Shaping a minibinder against a prophage DNA circulation protein

The starting design is a 63-residue minibinder with three helices, modelled against the Mu-like prophage DNA circulation protein from Pseudomonadota. It sits mainly along one target helix and reaches onto the neighboring strands. None of these binders has been made or tested, so every structure and binding effect here is a prediction.

The target, which may be one domain of the protein: MTTPNTGFYTAAHNTAEQLRNKAHKLTQLALAAINRKPPLMVREVPITGTIQQIAHEFYGDYKRADELLRLNPQIRYPNLIERGEWLNSYVK

The starting binder: SKSYKEEAYDILKGFTYDEVPFFIKLWEKLVKRLLKEGKEYDASVAYGIWNVMERVKEEKENQ

Here is the predicted structure of the unmutated complex.
Amino acid sequence: MTTPNTGFYTAAHNTAEQLRNKAHKLTQLALAAINRKPPLMVREVPITGTIQQIAHEFYGDYKRADELLRLNPQIRYPNLIERGEWLNSYVK
Amino acid sequence: SKSYKEEAYDILKGFTYDEVPFFIKLWEKLVKRLLKEGKEYDASVAYGIWNVMERVKEEKENQ
Repeated sequence: MTTPNTGFYTAAHNTAEQLRNKAHKLTQLALAAINRKPPLMVREVPITGTIQQIAHEFYGDYKRADELLRLNPQIRYPNLIERGEWLNSYVK
Repeated sequence: SKSYKEEAYDILKGFTYDEVPFFIKLWEKLVKRLLKEGKEYDASVAYGIWNVMERVKEEKENQ
């Protein structure tokens, strides 16, 4: 570029460019991770209920509830998990 | 080797206190979109980065 912008437009442009570059960097990291072999997938909780009920919904096996809890340390109340929440789970 | 979540953490540590909440909201929209499109694995990766963003936000709030 041979002609610089005005001082205001240059400052505003550089600020916006910094945010765009940060978004791009995180996006490229995500794409690189997606291209690796995945350990996990996200499933939406289909019913409000206990972690055992949700494990049954995901896997057909309520005994995998402990596994599901280990994958989701953010769960505060395993007896009341709301429909629409996102949980990490194994693919199979 | 270094996991993608560890790489995300190193990147996000350098963000300012005000920038992190912007990216949390952006990434929430990304995860929801990926789930609506049936891209559950892609959503899992994005969700992992979202969790790192929440960790970084909490750490900056404690500084």

The binder's Ile11, Leu12, Phe15, Phe23 and Trp27 gather around target Leu26, and its Glu19 forms a salt bridge with target Lys22. Farther along that target helix, binder Tyr4, Val45 and Ile49 cover the patch made by Ala30, Ala33 and Ile34. The binder's third helix also rests Tyr41 against target Ile34 and Pro38, and Ser44 against target Met41. Each mutant is built on and compared with the working design, meaning the best one so far.

Tyr41→Arg + Ser44→Ala + Gly48→Ala makes predicted binding weaker. All three sit in the third helix: an aromatic contact residue becomes charged, the serine beside target Met41 loses its hydroxyl, and a glycine without a steady target contact gains a methyl group. The mutant cannot be placed reliably on the target, and no one mutation can be blamed.

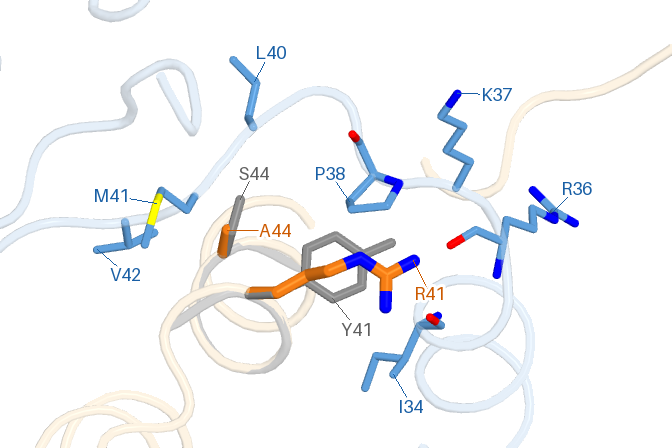
Tyr41→Arg and Ser44→Ala overlaid on the earlier pose near target Ile34, Pro38 and Met41, with old side chains gray, new ones orange and target residues blue. Here and below, any dashes link polar atoms that lie close in one sampled model; some don't hold up in repeat predictions, and the text doesn't count them.

Tyr41→Pro is strongly disfavored by the calculation. Proline removes the ring that lay against target Ile34 and Pro38 and restricts the backbone near the start of the third helix. Either could matter, but the complex is too uncertain to tell.

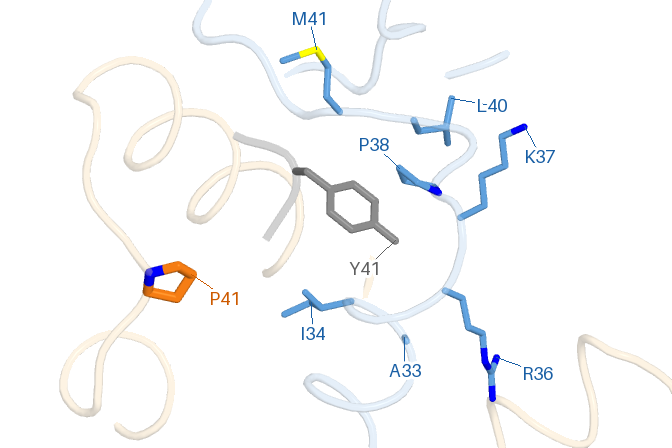
Tyr41→Pro overlaid on the earlier pose, near target Ile34, Lys37 and Pro38.

With Tyr4→Ile + Ile11→Asp + Phe23→Ser, computed binding goes down sharply. Binder Tyr4 touched target Ala33, while binder Ile11 and Phe23 helped surround target Leu26. No dependable pose emerges. Putting a charge and a small polar group into that hydrophobic cluster is a plausible cost, though the three effects cannot be separated.

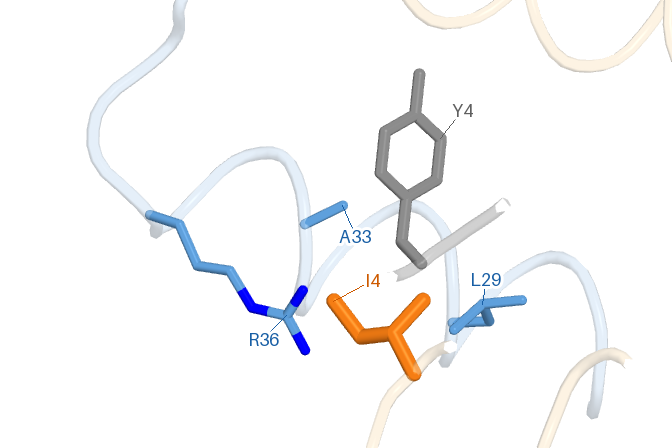
Tyr4→Ile overlaid on the earlier pose, beside target Leu29, Ala33 and Arg36.

The Ile49→Val mutant is less likely to bind, by the model. Isoleucine reaches from the third helix to target Ala30, and valine is one carbon smaller. That reach may matter against so small a partner, although the mutant's own contacts are uncertain.

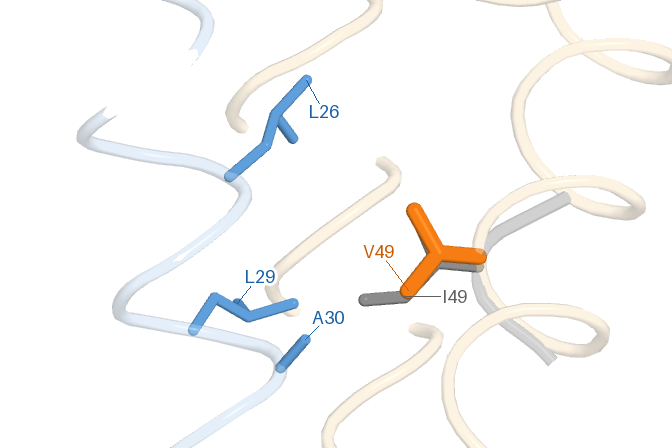
Ile49→Val with target Leu26, Leu29 and Ala30.

Tyr4→Arg leaves the modelled interaction much weaker. A flexible, charged side chain replaces the first-helix ring over target Ala33, and the model finds no convincing placement. Losing a flat cover for that nonpolar spot may be the reason.

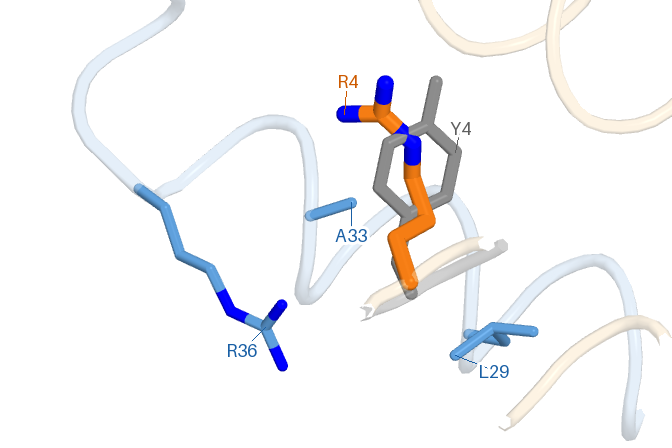
Tyr4→Arg overlaid on the earlier pose, with target Leu29, Ala33 and Arg36.

Val31→Ile is favored by the calculation and replaces the starting sequence as the working design. Neither residue at this second-helix position makes steady contact with the target, so the interface does not explain the gain. The extra carbon might improve the binder's own packing.

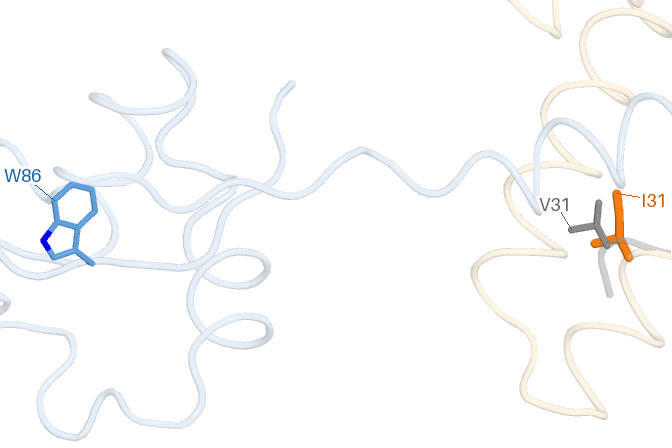
Val31→Ile shown with target Trp86.

For Tyr4→Asn, predicted binding is weaker, and tyrosine stays. Asparagine still touches target Ala33 and adds a hydrogen bond to target Arg36, while binder Ile49 picks up target Leu29. These additions apparently fail to make up for the ring: a new hydrogen bond does not guarantee a better design.

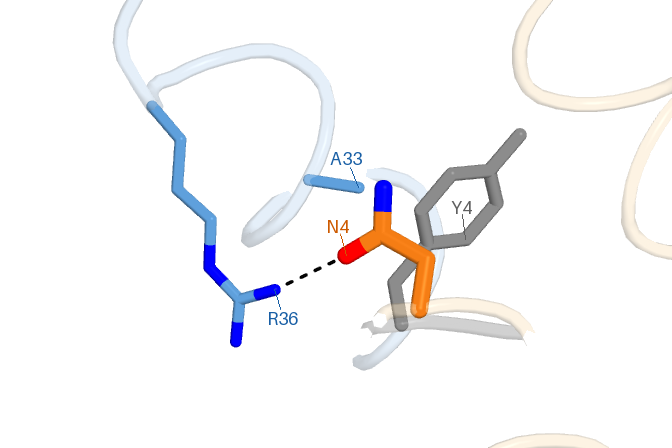
Tyr4→Asn near target Ala33 and Arg36, with the old binder overlaid on the new pose.

Lys5→Leu + Tyr41→Asn makes predicted binding much stronger, and both mutations are carried forward. Lys5 had no steady partner, whereas leucine reaches from the first helix to the nonpolar Leu71 and Pro73 of the target. Tyr41 leaned on target Ile34; asparagine instead hydrogen-bonds to the target backbone at Ile34 and Leu40 and touches Pro39. Its short amide can both donate and accept hydrogen bonds, which suits exposed backbone.

Elsewhere, binder Ser44 gains a backbone hydrogen bond with target Asn88, and binder Asn51 meets and hydrogen-bonds to target Gln74. This mutant alone cannot divide the credit between its two mutations.

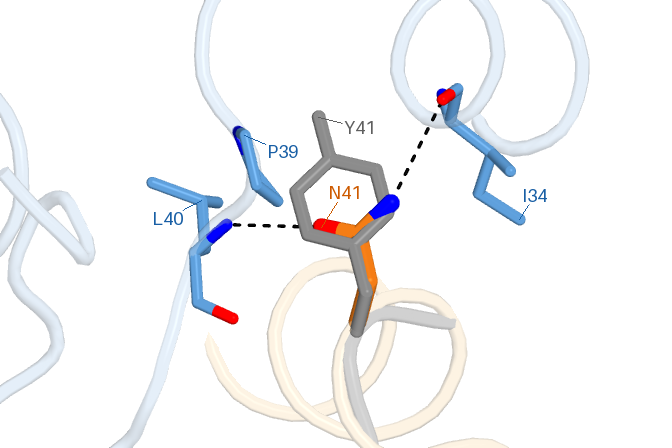
Tyr41→Asn with target Ile34, Pro39 and Leu40, the old binder overlaid on the new pose.

Ser44→Thr sends computed binding far down. Serine lies against target Leu40 and Met41. Threonine also reaches target Val42, but the backbone hydrogen bond with Asn88 disappears, as do the bonds from binder Asn41 to target Ile34 and binder Asn51 to target Gln74. The added methyl group seems to wedge the helix out of a close fit.

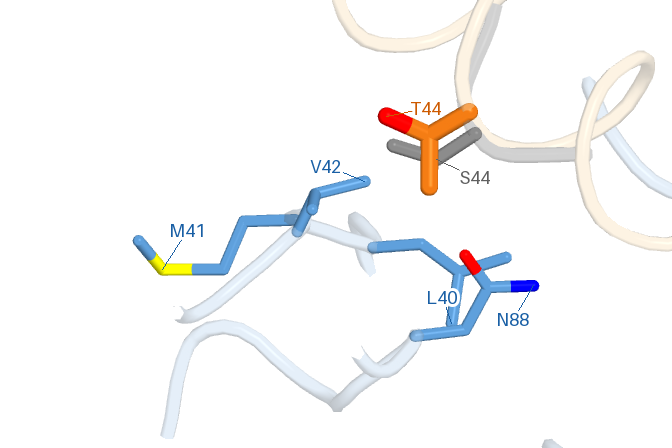
Ser44→Thr among target Leu40, Met41, Val42 and Asn88.

The calculation heavily disfavors Phe15→Trp + Phe23→Ile + Arg55→Gln. Both phenylalanines touched target Lys22 and Leu26, while binder Arg55 hydrogen-bonded to the backbone of target Pro73 and sat near the like-charged Arg76. Reshaping the aromatic cluster may cost more than removing that repulsion saves, but without a trustworthy pose the cause stays open.

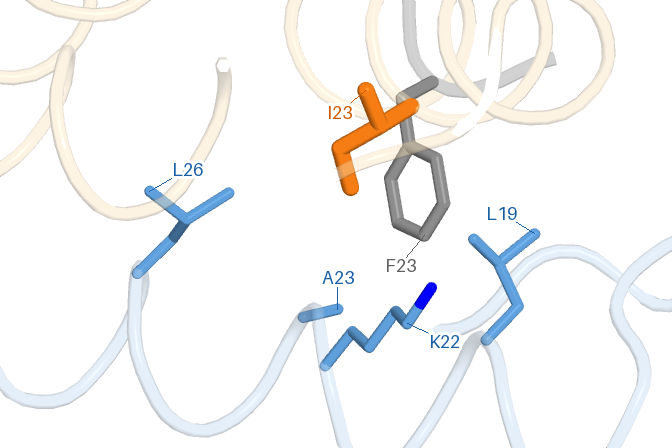
Phe23→Ile with target Leu19, Lys22, Ala23 and Leu26.

Asp42→Pro makes this working design far less likely to bind, by the model, and is set aside. Both residues touch target Ile34 from near the start of the third helix, and binder Tyr4 even gains a contact with target Leu40. The contacts do not account for the drop.

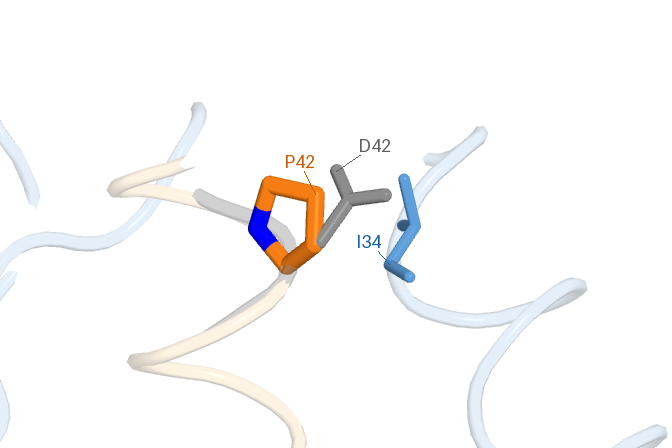
Asp42→Pro beside target Ile34.

With Tyr4→Met, the modelled interaction gets much weaker. The tyrosine contact with target Ala33 gives way to an uncertain placement of the whole binder. Methionine is nonpolar, so hydrophobicity alone looks insufficient here. Together with the arginine and asparagine results, this suggests that tyrosine's broad, rigid shape matters.

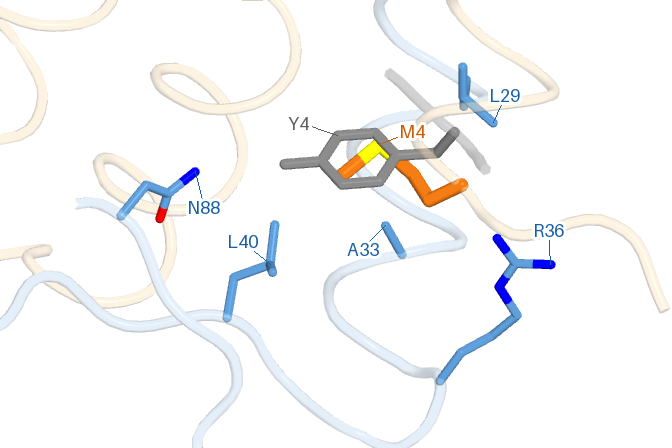
Tyr4→Met near target Leu29, Ala33, Arg36 and Leu40.

The reversal Asn41→Tyr lowers computed binding steeply. Tyrosine touches target Ile34, Lys37 and Pro38 and hydrogen-bonds to the Pro38 backbone, but gives up asparagine's bonds to Ile34 and Leu40. Binder Val45 also loses target Ala33, while binder Glu58 gains target Arg76. Because Leu5 is still present in the binder, this mutant shows that Asn41 matters in its own right, probably through those particular backbone bonds.

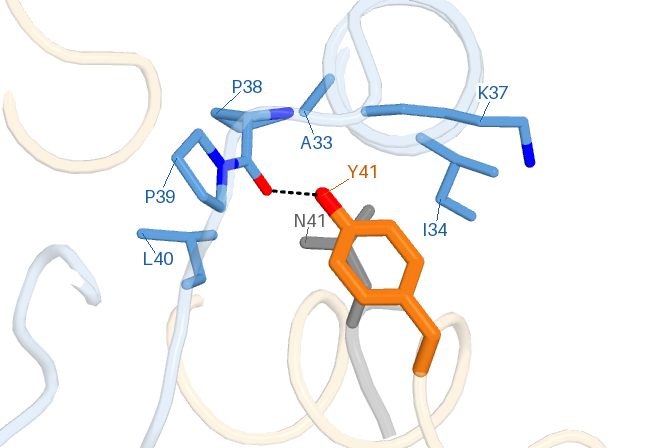
Asn41→Tyr with target Ile34, Lys37, Pro38 and Leu40.

Predicted binding is far weaker after Tyr47→Glu. In the working design, this third-helix tyrosine lies against target Val42 and Trp86 and hydrogen-bonds to the Trp86 backbone. Glutamate only grazes target Val42 and Asn88, and its charge is probably a poor match for that largely nonpolar surface. The binder's first helix gains contacts through Ser3 and Tyr4, but its Asn41 loses its backbone bonds and its Phe23 leaves target Leu26, suggesting a wider shift.

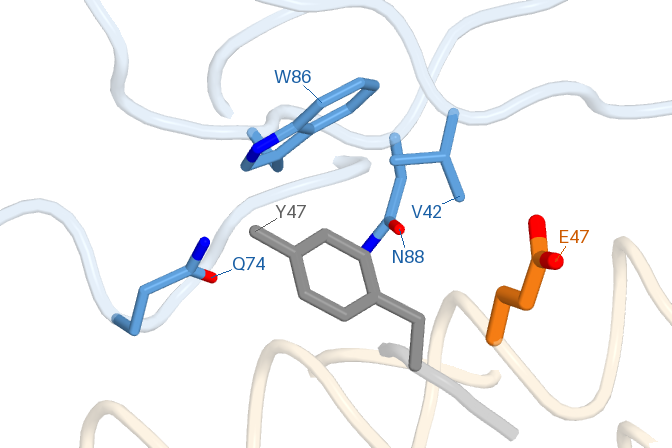
Tyr47→Glu with target Val42, Gln74, Trp86 and Asn88.

Asn51→Arg is disfavored by a wide margin in the calculation. Arginine still touches target Gln74 but no longer hydrogen-bonds to it. Along the same helix, binder Asn41 and Tyr47 lose their bonds to target Ile34 and Trp86, respectively, and binder Ser44 parts from target Leu40. The long side chain may disturb a spacing that suits a short amide.

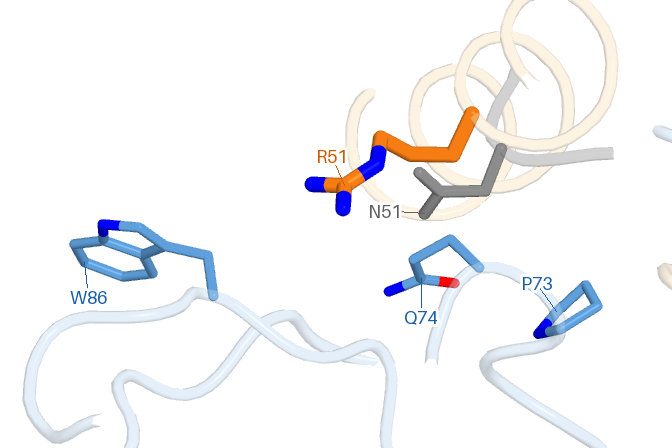
Asn51→Arg near target Pro73, Gln74 and Trp86.

With Pro21→Leu + Trp27→Tyr + Ser44→Ala, computed binding goes up, and all three join the working design. Binder position 21 has no steady target contact before or after. Tyr27 only brushes target Leu26 and Thr27, where tryptophan rested against Leu26, and binder Ile11 loses that leucine too. Ala44 keeps serine's contacts with target Leu40 and Met41 and the backbone bond with Asn88, so the hydroxyl looks dispensable. The contacts offer no clear source for the gain. Removing a proline from the second helix might help, but no mutation is isolated.

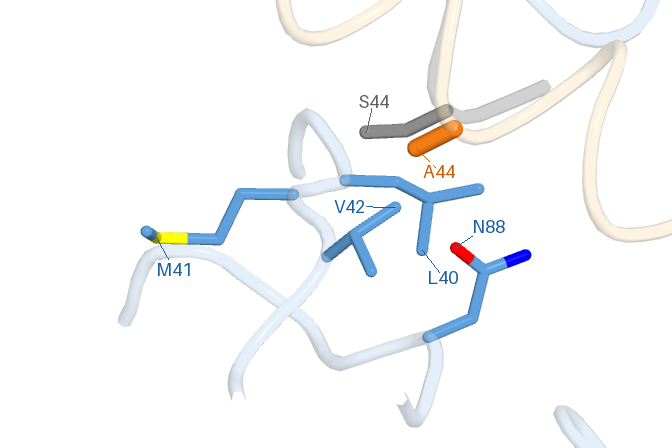
Ser44→Ala among target Leu40, Met41, Val42 and Asn88.

Asp42→Pro, applied to this updated working design, makes the modelled interaction stronger and is kept. Once again, both residues simply touch target Ile34. Proline can suit the first turn of a helix, and perhaps the three intervening mutations let the binder accommodate its rigidity. The same mutation was strongly disfavored earlier, so its predicted value depends on the surrounding sequence.

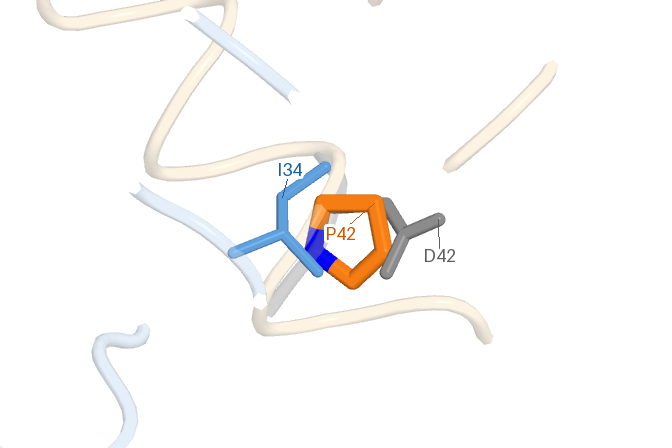
Asp42→Pro next to target Ile34.

Ala44→Leu + Glu58→Trp yields a mutant that is much less likely to bind, by the model. Leucine touches target Met41 and Val42 but loses Leu40 and the backbone bond with Asn88. Tryptophan lies against target Arg76 at the price of glutamate's salt bridge. Binder Leu5 and Arg55 gain contacts, yet binder Leu35 leaves target Trp86, and binder Asn41 loses target Pro39 and its bond to Ile34. Crowding at position 44 would echo the threonine result, though the lost salt bridge may also contribute.

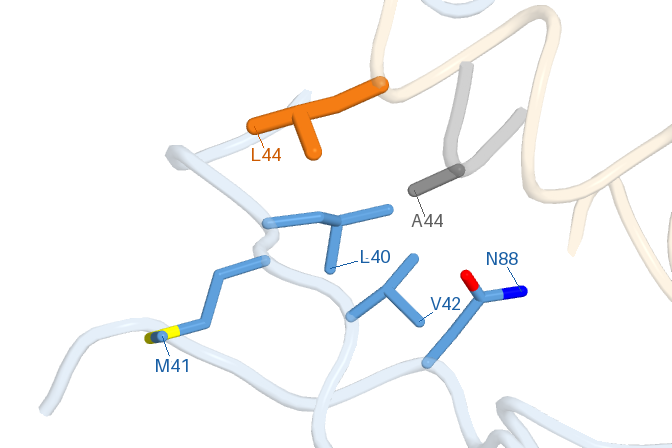
Ala44→Leu with target Leu40, Met41, Val42 and Asn88.

The best design overall carries Lys5→Leu + Pro21→Leu + Trp27→Tyr + Val31→Ile + Tyr41→Asn + Asp42→Pro + Ser44→Ala. Its predicted binding is far stronger than that of the starting design, and its interface is modelled with confidence.

Its sequence: SKSYLEEAYDILKGFTYDEVLFFIKLYEKLIKRLLKEGKENPAAVAYGIWNVMERVKEEKENQ

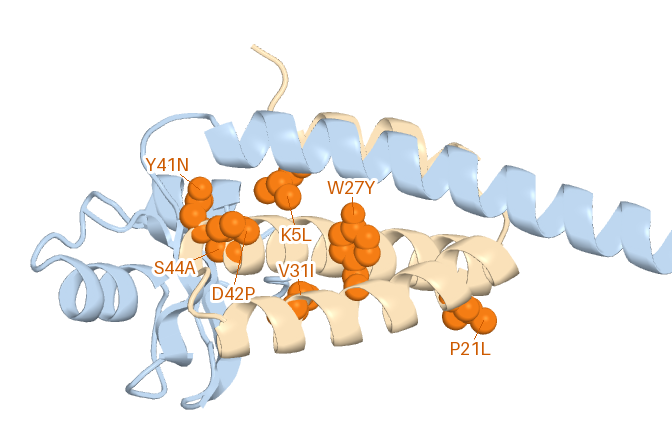
The whole final complex, with the target pale blue, the binder pale orange and side chains that differ from the start as orange spheres.

Along the target helix, the predictions favor a hydrophobic cover: binder Leu12, Phe15 and Phe23 around target Leu26, binder Val45 and Ile49 over target Ala30, and the ring of binder Tyr4 on target Ala33. Beyond that helix, they favor precisely placed side chains. The short amides of binder Asn41 and Asn51 bond to the target backbone and to target Gln74, a small residue at binder position 44 fits close to the strands, and the aromatic Tyr47 covers target Val42 and Trp86. In the best model, binder Leu5 extends the nonpolar contact to target Leu71 and Pro73, while binder Glu19 and Glu58 pair with target Lys22 and Arg76.

The predictions argue against putting charges in place of the hydrophobic contacts, shortening binder Ile49, exceeding the size of serine at position 44, or swapping either asparagine for something larger. Contacts gained at the expense of the third helix's hydrogen bonds are consistently a poor trade in the model, while proline at binder position 42 is favored only in a suitable sequence background.